# Reshaping a minibinder against a bacterial DUF3253 protein

The starting design was a helical minibinder of 83 residues, set against a bacterial DUF3253 domain-containing protein. All structures and effects on binding described here were computed rather than measured, and may be mistaken.

Target sequence: MPDSGKISSAIDELLAERNEGATICPSEVARALGGDTWRDLMQPVREVAAARAERGDLTVTRRGEGVDARNPGGPIRLGRPRPGP

Starting binder: QNYNFNLSEKQVKKAFDYLREHYKEYIENIDDEYGKDSKVSKEDKKEFLKFLKSGKPTPEKMNKIINKFKDMFDDQFFDILDQ

Predicted structure:
């Protein structure tokens, strides 16, 4: 089981591969780390994403609205923090 | 690699309804996952959309769609299939 530090780094690496402002799906993170066992990593990935969002280090959205990565209700997107006003 | 689900009619209906409810999010996943690597043709994307509009998914068709687009489905979709 990858630890939260490894998960957090994987999120950053995947986002860094995208254009500024682009988002990724949390399952992309899980698949990168776990391959065919990716479903087992989804709860840890969601927990890392939620913790980072609480600190302001990551955005978590569903249909463009901020949501808690741990809540059910459909697919979410992970993004880099927006520049503040 | 490939999934081989023994899906009941009830499981197919639940999964299909979930995909239709969230189809915009799944289209975004298709575009993001495959747009950079170009493994999924525009024809394949149209096939996915046509499947969602069909209204009569079969277990065989659901399995085919899942395996064609397997990297784009989230854990919540598979949790529904496992019910």
């Amino acid at each position: 089981m990858p630890d939260s530090g490894k998960i957090s780094s994987a999120i950053d690496e995947l986002l860094a591969e995208r254009n500024e402002g682009a988002t990724i799906c949390p399952s992309e993170v899980a698949r990168a780390l776990g391959g065919d066992t990716w479903r087992d990593l989804m709860q840890p990935v969601r927990e890392v994403a939620a913790a980072r969002a609480e600190r302001g280090d990551l955005t978590v959205t569903r249909r463009g609205e901020g949501v808690d990565a741990r809540n059910p209700g459909g697919p979410i997107r992970l993004g880099r923090p927006r520049p503040g006003p | 690699q490939n999934y081989n689900f023994n899906l009941s009619e009830k499981q197919v209906k639940k999964a299909f309804d979930y995909l239709r409810e969230h189809y915009k999010e799944y289209i975004e996943n298709i575009d993001d996952e495959y747009g950079k690597d170009s493994k999924v043709s525009k024809e394949d994307k149209k096939e996915f959309l046509k499947f969602l509009k069909s209204g009569k998914p079969t277990p065989e068709k659901m399995n085919k769609i899942i395996n064609k687009f397997k990297d784009m489905f989230d854990d919540q979709f598979f949790d529904i299939l496992d019910q």

The binder lay across a surface rich in arginine. In its first helix, H22 and Y26 rested on target P75, and E25 formed a salt bridge with target R63. Binder E33, in the second helix, sat near the like charge of target E28, while D71, in the fourth, paired with target R31.

In the fifth helix, D75 packed against target W38 and M42 and paired with target R46. Binder F78 lay on target W38 and R39, and binder D79 and D82 both bridged to that arginine.

## Round 1: D to S at position 75, F to G at position 78

Together, these changes were predicted to destabilize the complex. The variant could not be placed reliably on the target. Serine lacks the charge that paired with target R46, and glycine leaves nothing to cover target W38, so either loss could have mattered.

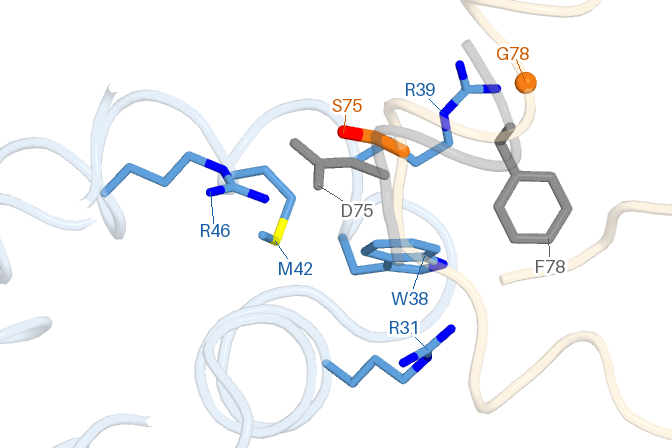
Binder S75 and G78 on the earlier pose near target W38, R39 and R46, with old side chains gray, new ones orange and target residues blue. Only one of the repeated predictions is pictured each time, with dashes for its possible hydrogen bonds; some don't hold up in repeat predictions, and the text doesn't count them.

## Round 2: H to E at position 22, E to Y at position 33

This pair was expected to help and became the running best. Like the histidine, binder E22 packed on target P75, but it added salt bridges to target R62 and R63. Binder Y33 only grazed target R18, T23 and R77, yet removed the negative charge beside target E28. Better charge matching is a plausible explanation, though neither change was tested alone.

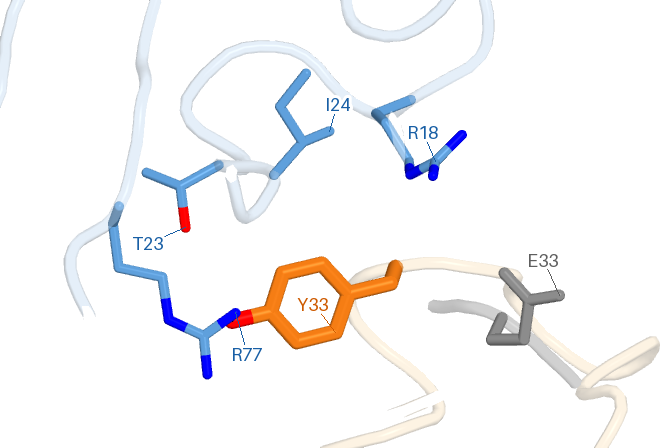
E to Y at position 33 near target R18, T23 and R77, with the old binder laid onto the new pose.

## Round 3: Y to W at position 33, F to E at position 73, D to L at position 75

The trio was predicted to destabilize the complex severely, and no dependable pose emerged. Binder Y33 and F73 had touched the target only lightly, so the most obvious loss was the salt bridge from D75 to target R46.

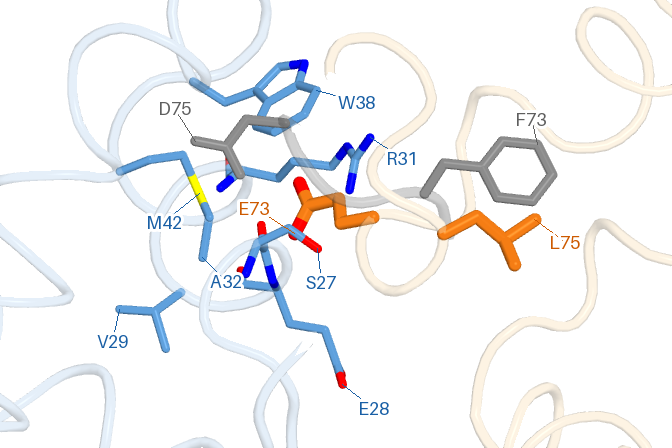
Binder E73 and L75 on the earlier pose, near target S27, R31, W38 and M42.

## Round 4: Y to R at position 33, D to Q at position 75

These changes were expected to hurt badly, with the binder's placement left uncertain. Glutamine can hydrogen bond but cannot offset the charge of target R46, and the new arginine may have been repelled by target R18 and R77.

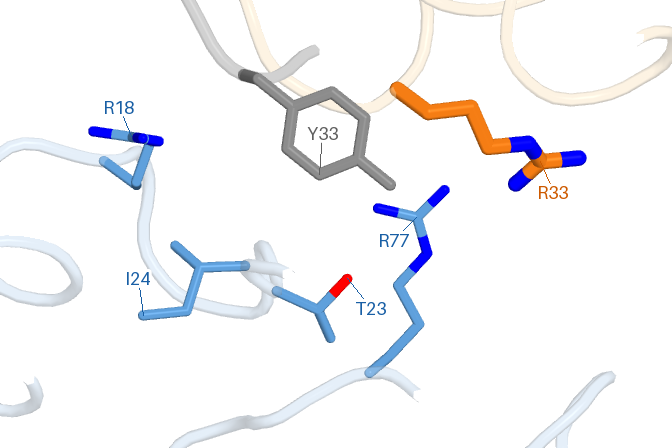
Y to R at position 33 on the earlier pose, near target R18, T23 and R77.

## Round 5: E to R at position 22, D to G at position 75

Marked destabilization was predicted, without a trustworthy pose. One change reversed a charge that had paired with target R62 and R63. The other removed the partner of target R46 and put flexible glycine into a helix.

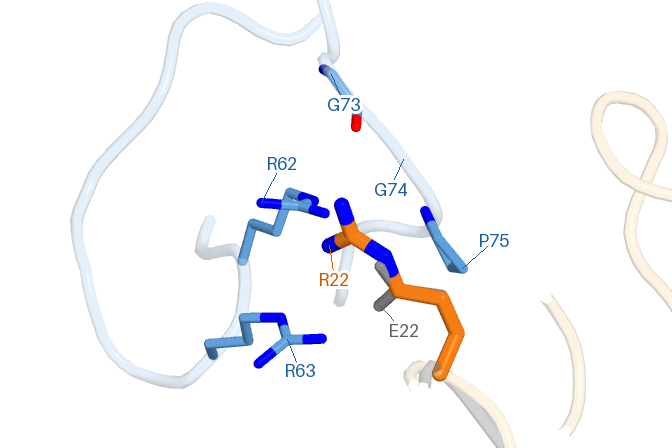
E to R at position 22 on the earlier pose, beside target R62, R63 and P75.

## Round 6: D to L at position 75

On its own, this change was expected to hurt greatly. No convincing pose remained, although leucine might seem suited to target W38 and M42. The site therefore probably needed aspartate's charge against target R46, and its loss may also account for the other setbacks involving position 75.

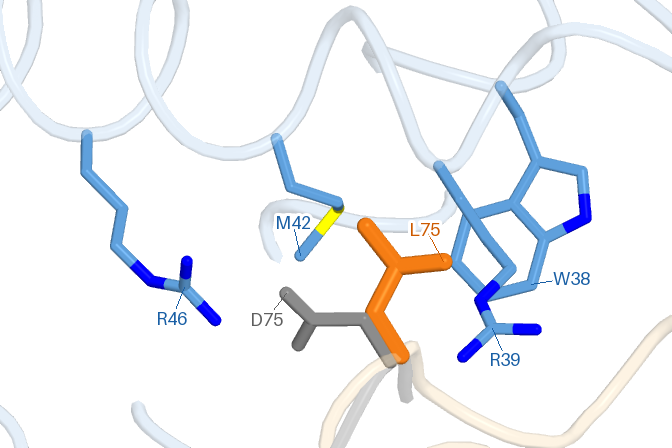
D to L at position 75 on the earlier pose, among target W38, M42 and R46.

## Round 7: Y to E at position 26

Glutamate was predicted to stabilize the complex and was carried forward. Binder Y26 had packed on target R77, which E26 hardly reached. Binder Y34 now packed and hydrogen bonded there instead, giving up contacts with target R18 and E28, while Y33 gained a backbone hydrogen bond to target T23. Removing the ring may have let the second helix settle, and an extra acid may have suited the surrounding arginines.

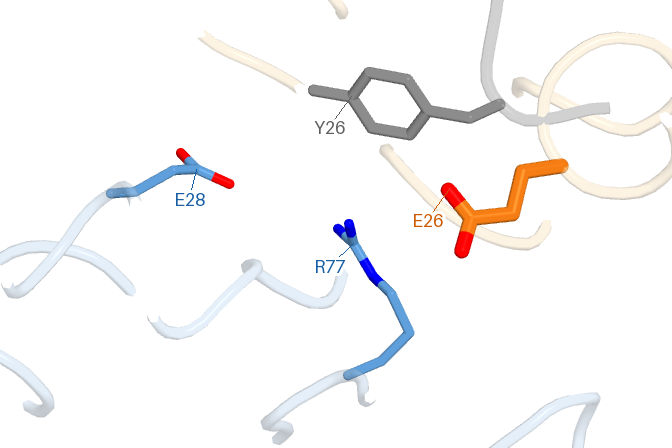
Y to E at position 26, near target E28 and R77.

## Round 8: F to W at position 78

The larger ring was expected to hurt substantially. It still lay on target W38 and R39, but binder D75 lost its packing on target W38, and binder Y33 lost a bond between its backbone and that of target T23. The extra bulk probably nudged neighbouring contacts out of place.

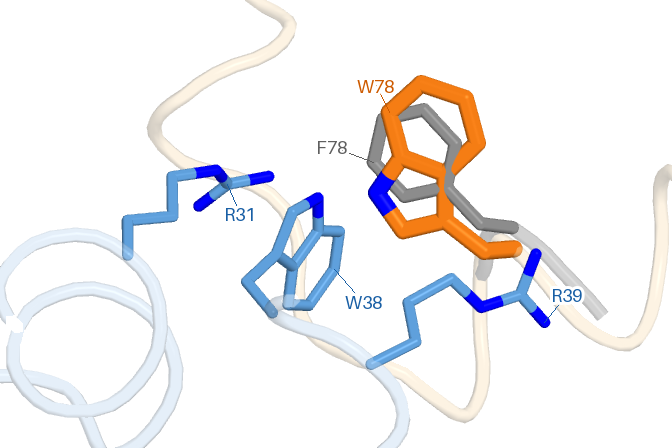
F to W at position 78, beside target R31, W38 and R39.

## Round 9: Y to R at position 23, Y to W at position 33, D to I at position 79

A large destabilization was predicted, and the pose became unreliable. Binder Y23 had covered target P75, Y33 had engaged target T23 and R77, and D79 had paired with target R39. With three contact points altered, the cause could not be singled out.

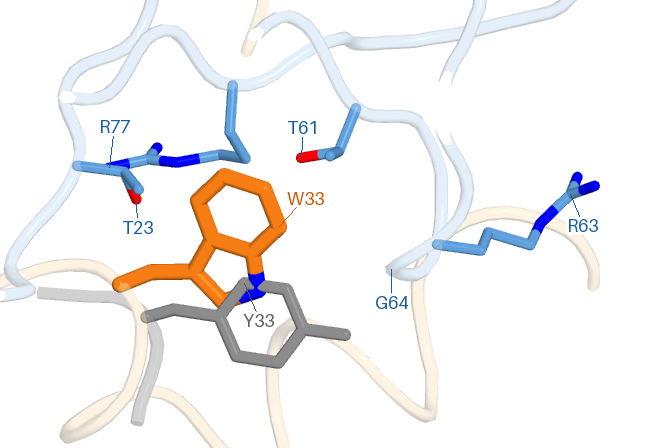
Y to W at position 33 on the earlier pose, near target T23, R63 and R77.

## Round 10: Y to H at position 18, D to K at position 32, Q to H at position 76

This combination was expected to help and became the running best. Binder H18 gave up the tyrosine's packing on target P75, and K32, like the aspartate, had little to do with the target. Binder H76 brushed target R46, where the glutamine had bonded to the backbone of target G74.

Elsewhere, binder Y3 gained a hydrogen bond to target R31, and E21 a backbone one to target R63. The changed residues' own contacts did not explain the gain.

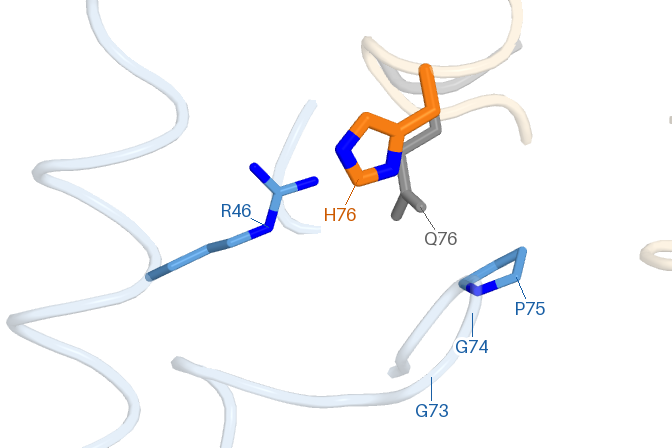
Q to H at position 76, near target R46, G74 and P75.

## Round 11: E to R at position 21, D to S at position 74

The two changes were predicted to destabilize the complex sharply, leaving no secure pose. Binder D74 had by now formed a salt bridge with target R46, which serine cannot make. Arginine at position 21 also risked repulsion from target R63.

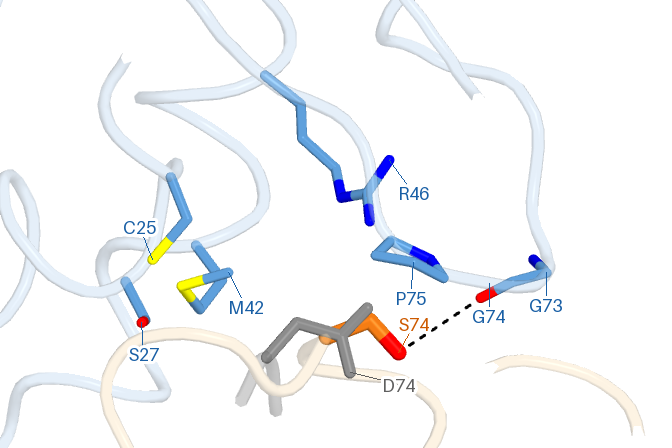
D to S at position 74, near target S27, M42 and R46.

## Round 12: E to V at position 21

Valine was expected to hurt considerably. The backbone hydrogen bond from this position to target R63 faded to a faint touch. Binder E22 switched from target R62 to R63, E26 lost a bridge to target R62, and Y34 lost its bond to target R18. The cost seemed to come from a wider shift in the interface.

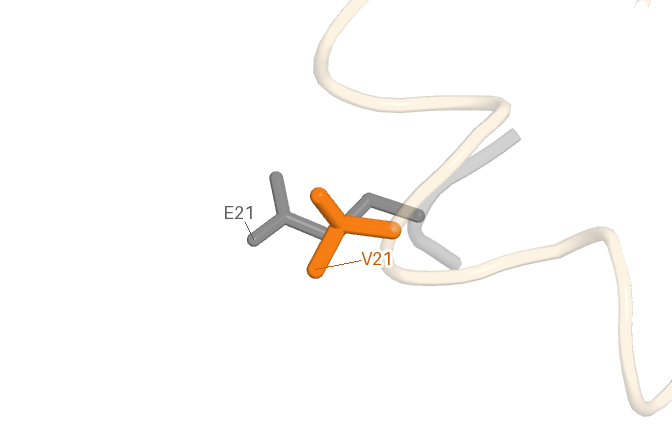
E to V at position 21, with no target residue close enough to be drawn.

## Round 13: D to P at position 74, D to E at position 79

Predicted stability fell steeply, and the binder had no well-defined placement. Proline removed the bridge to target R46 and constrained the loop before the fifth helix. Glutamate kept the charge facing target R39, making it the milder change chemically, though it was not isolated.

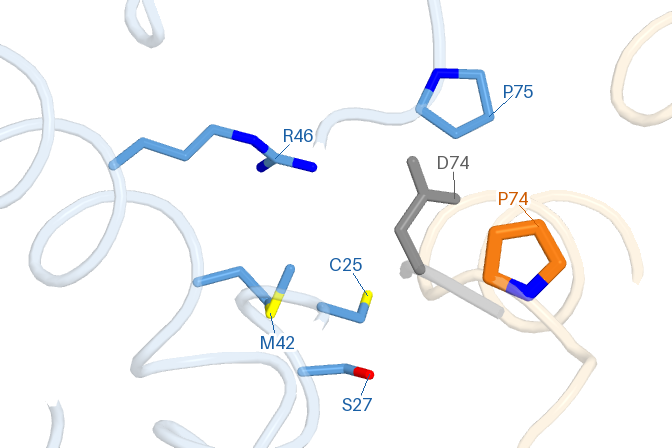
D to P at position 74 on the earlier pose, near target S27, M42 and R46.

## Round 14: E to L at position 25, Y to F at position 34

These substitutions were expected to do serious harm, and gave no credible pose. Leucine could not maintain the salt bridge to target R63. Phenylalanine kept the ring that had packed on target R77 but lacked its hydroxyl. Either or both could have been responsible.

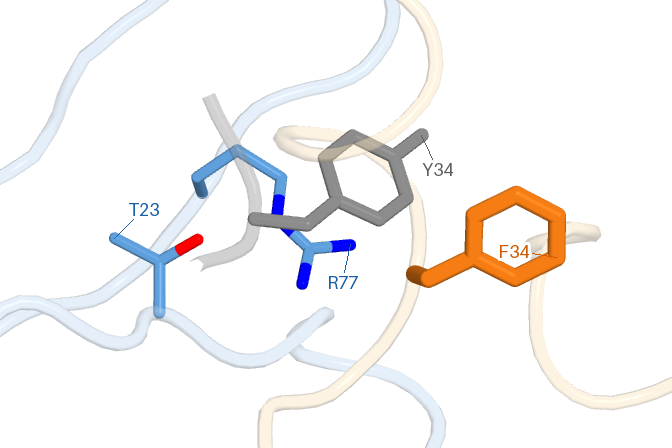
Y to F at position 34 on the earlier pose, beside target T23 and R77.

## Round 15: E to V at position 21, E to Y at position 22

The pair was predicted to stabilize the complex and was kept. Binder Y22 traded the glutamate's bonds with target R62 and R63 for packing on target G74 as well as P75, while V21 retained the backbone hydrogen bond to target R63.

Since valine alone had been expected to hurt, the tyrosine made the difference in this setting. Its flat ring probably suited the glycine and proline surface and held the helix in place.

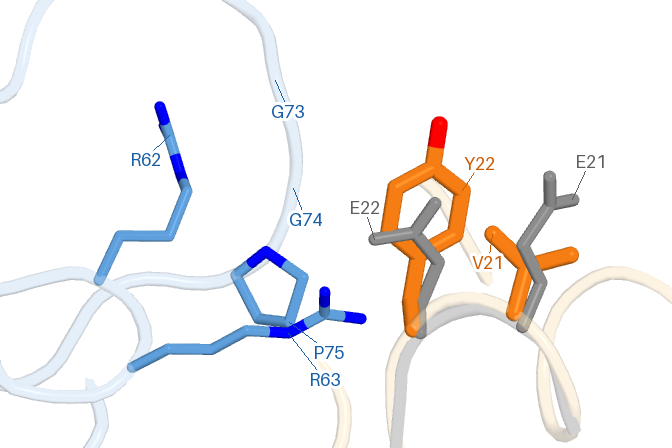
E to Y at position 22 and E to V at position 21, near target R63, G74 and P75.

## Round 16: V to I at position 40

This change was expected to make little difference and was not kept. Neither side chain made lasting contact with the target from this loop.

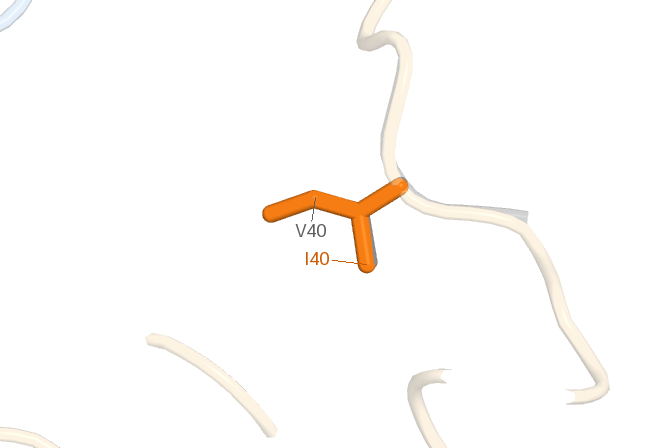
V to I at position 40, with no target residue within drawing range.

## Round 17: Y to D at position 3, D to W at position 74

Strong destabilization was predicted, with the pose unresolved. Binder Y3 had hydrogen bonded to target R31, and D74 had paired with target R46. Every replacement of D74 had accompanied a large setback, but always alongside another change.

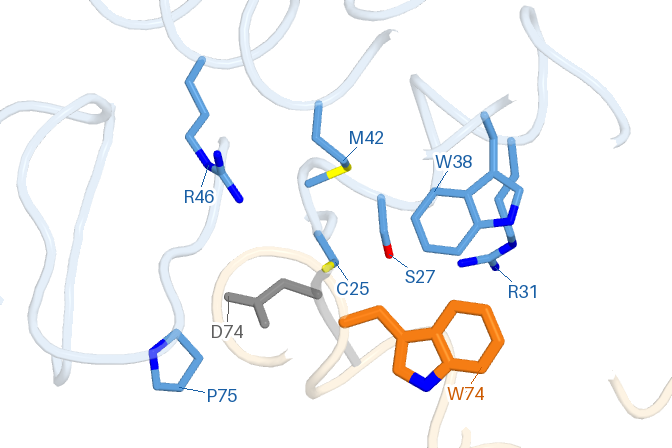
D to W at position 74, among target S27, W38, M42 and R46.

## Round 18: E to Q at position 25, Y to L at position 33

Together these were expected to hurt a great deal. Binder Q25 scarcely met target R63, glutamate's former partner. Binder L33 lost the tyrosine's packing on target R63 and G64 and its backbone bond to target T23. Neighbouring Y34 also let go of target R18, T23 and R77, suggesting that this whole patch had loosened.

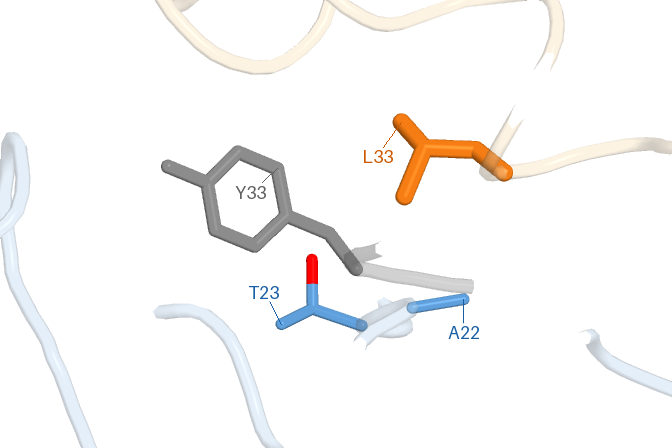
Y to L at position 33 near target A22 and T23, with the old binder laid onto the new pose.

## Round 19: N to D at position 6, F to Y at position 16, D to Q at position 71

The set was predicted to destabilize the complex heavily. Positions 6 and 16 stayed clear of the target. Binder Q71 kept a backbone bond to target S27 but lost the salt bridge to target R31. That was the most direct loss, although binder Y22 also left target P75, and Y34 lost bonds to target R18 and T23.

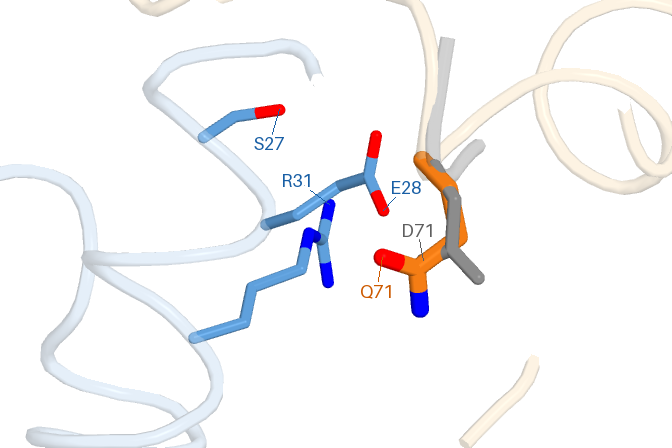
D to Q at position 71, near target S27, E28 and R31.

## The final design

The overall best came from round 15 and was predicted to form a far more stable complex than the start, with a confidently modelled interface. It carried H18, V21, Y22, E26, K32, Y33 and H76.

Final binder: QNYNFNLSEKQVKKAFDHLRVYYKEEIENIDKYYGKDSKVSKEDKKEFLKFLKSGKPTPEKMNKIINKFKDMFDDHFFDILDQ

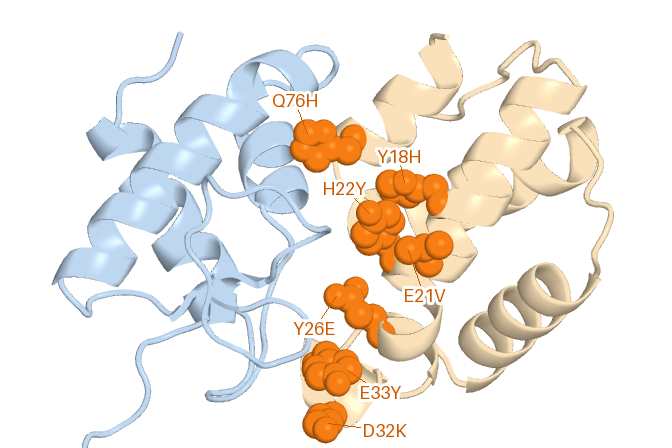
The final complex, with the target pale blue, the binder pale orange and side chains that differ from the start as orange spheres.

## What this target wants from a binder

The predictions favored acidic side chains facing the target's arginines. The clearest case was binder D75 against target R46. Binder D74 shared that partner, while E25 paired with target R63, D71 with target R31, and D79 and D82 with target R39, although replacements of these were tested only in combination, if at all. Binder D37 also bridged to target R18 but was never varied.

They also favored well-fitted aromatic rings: binder Y22 and Y23 over target P75, Y33 on target R63 and G64, Y34 on target R77, and F78 on target W38 and R39. At position 26, however, glutamate was preferred to tyrosine.

The predictions argued against neutralizing the paired acids, enlarging F78 to tryptophan, or using V21 without Y22. New arginines near the target's own, and an acid beside target E28, also appeared unfavorable, though that evidence came from combined changes.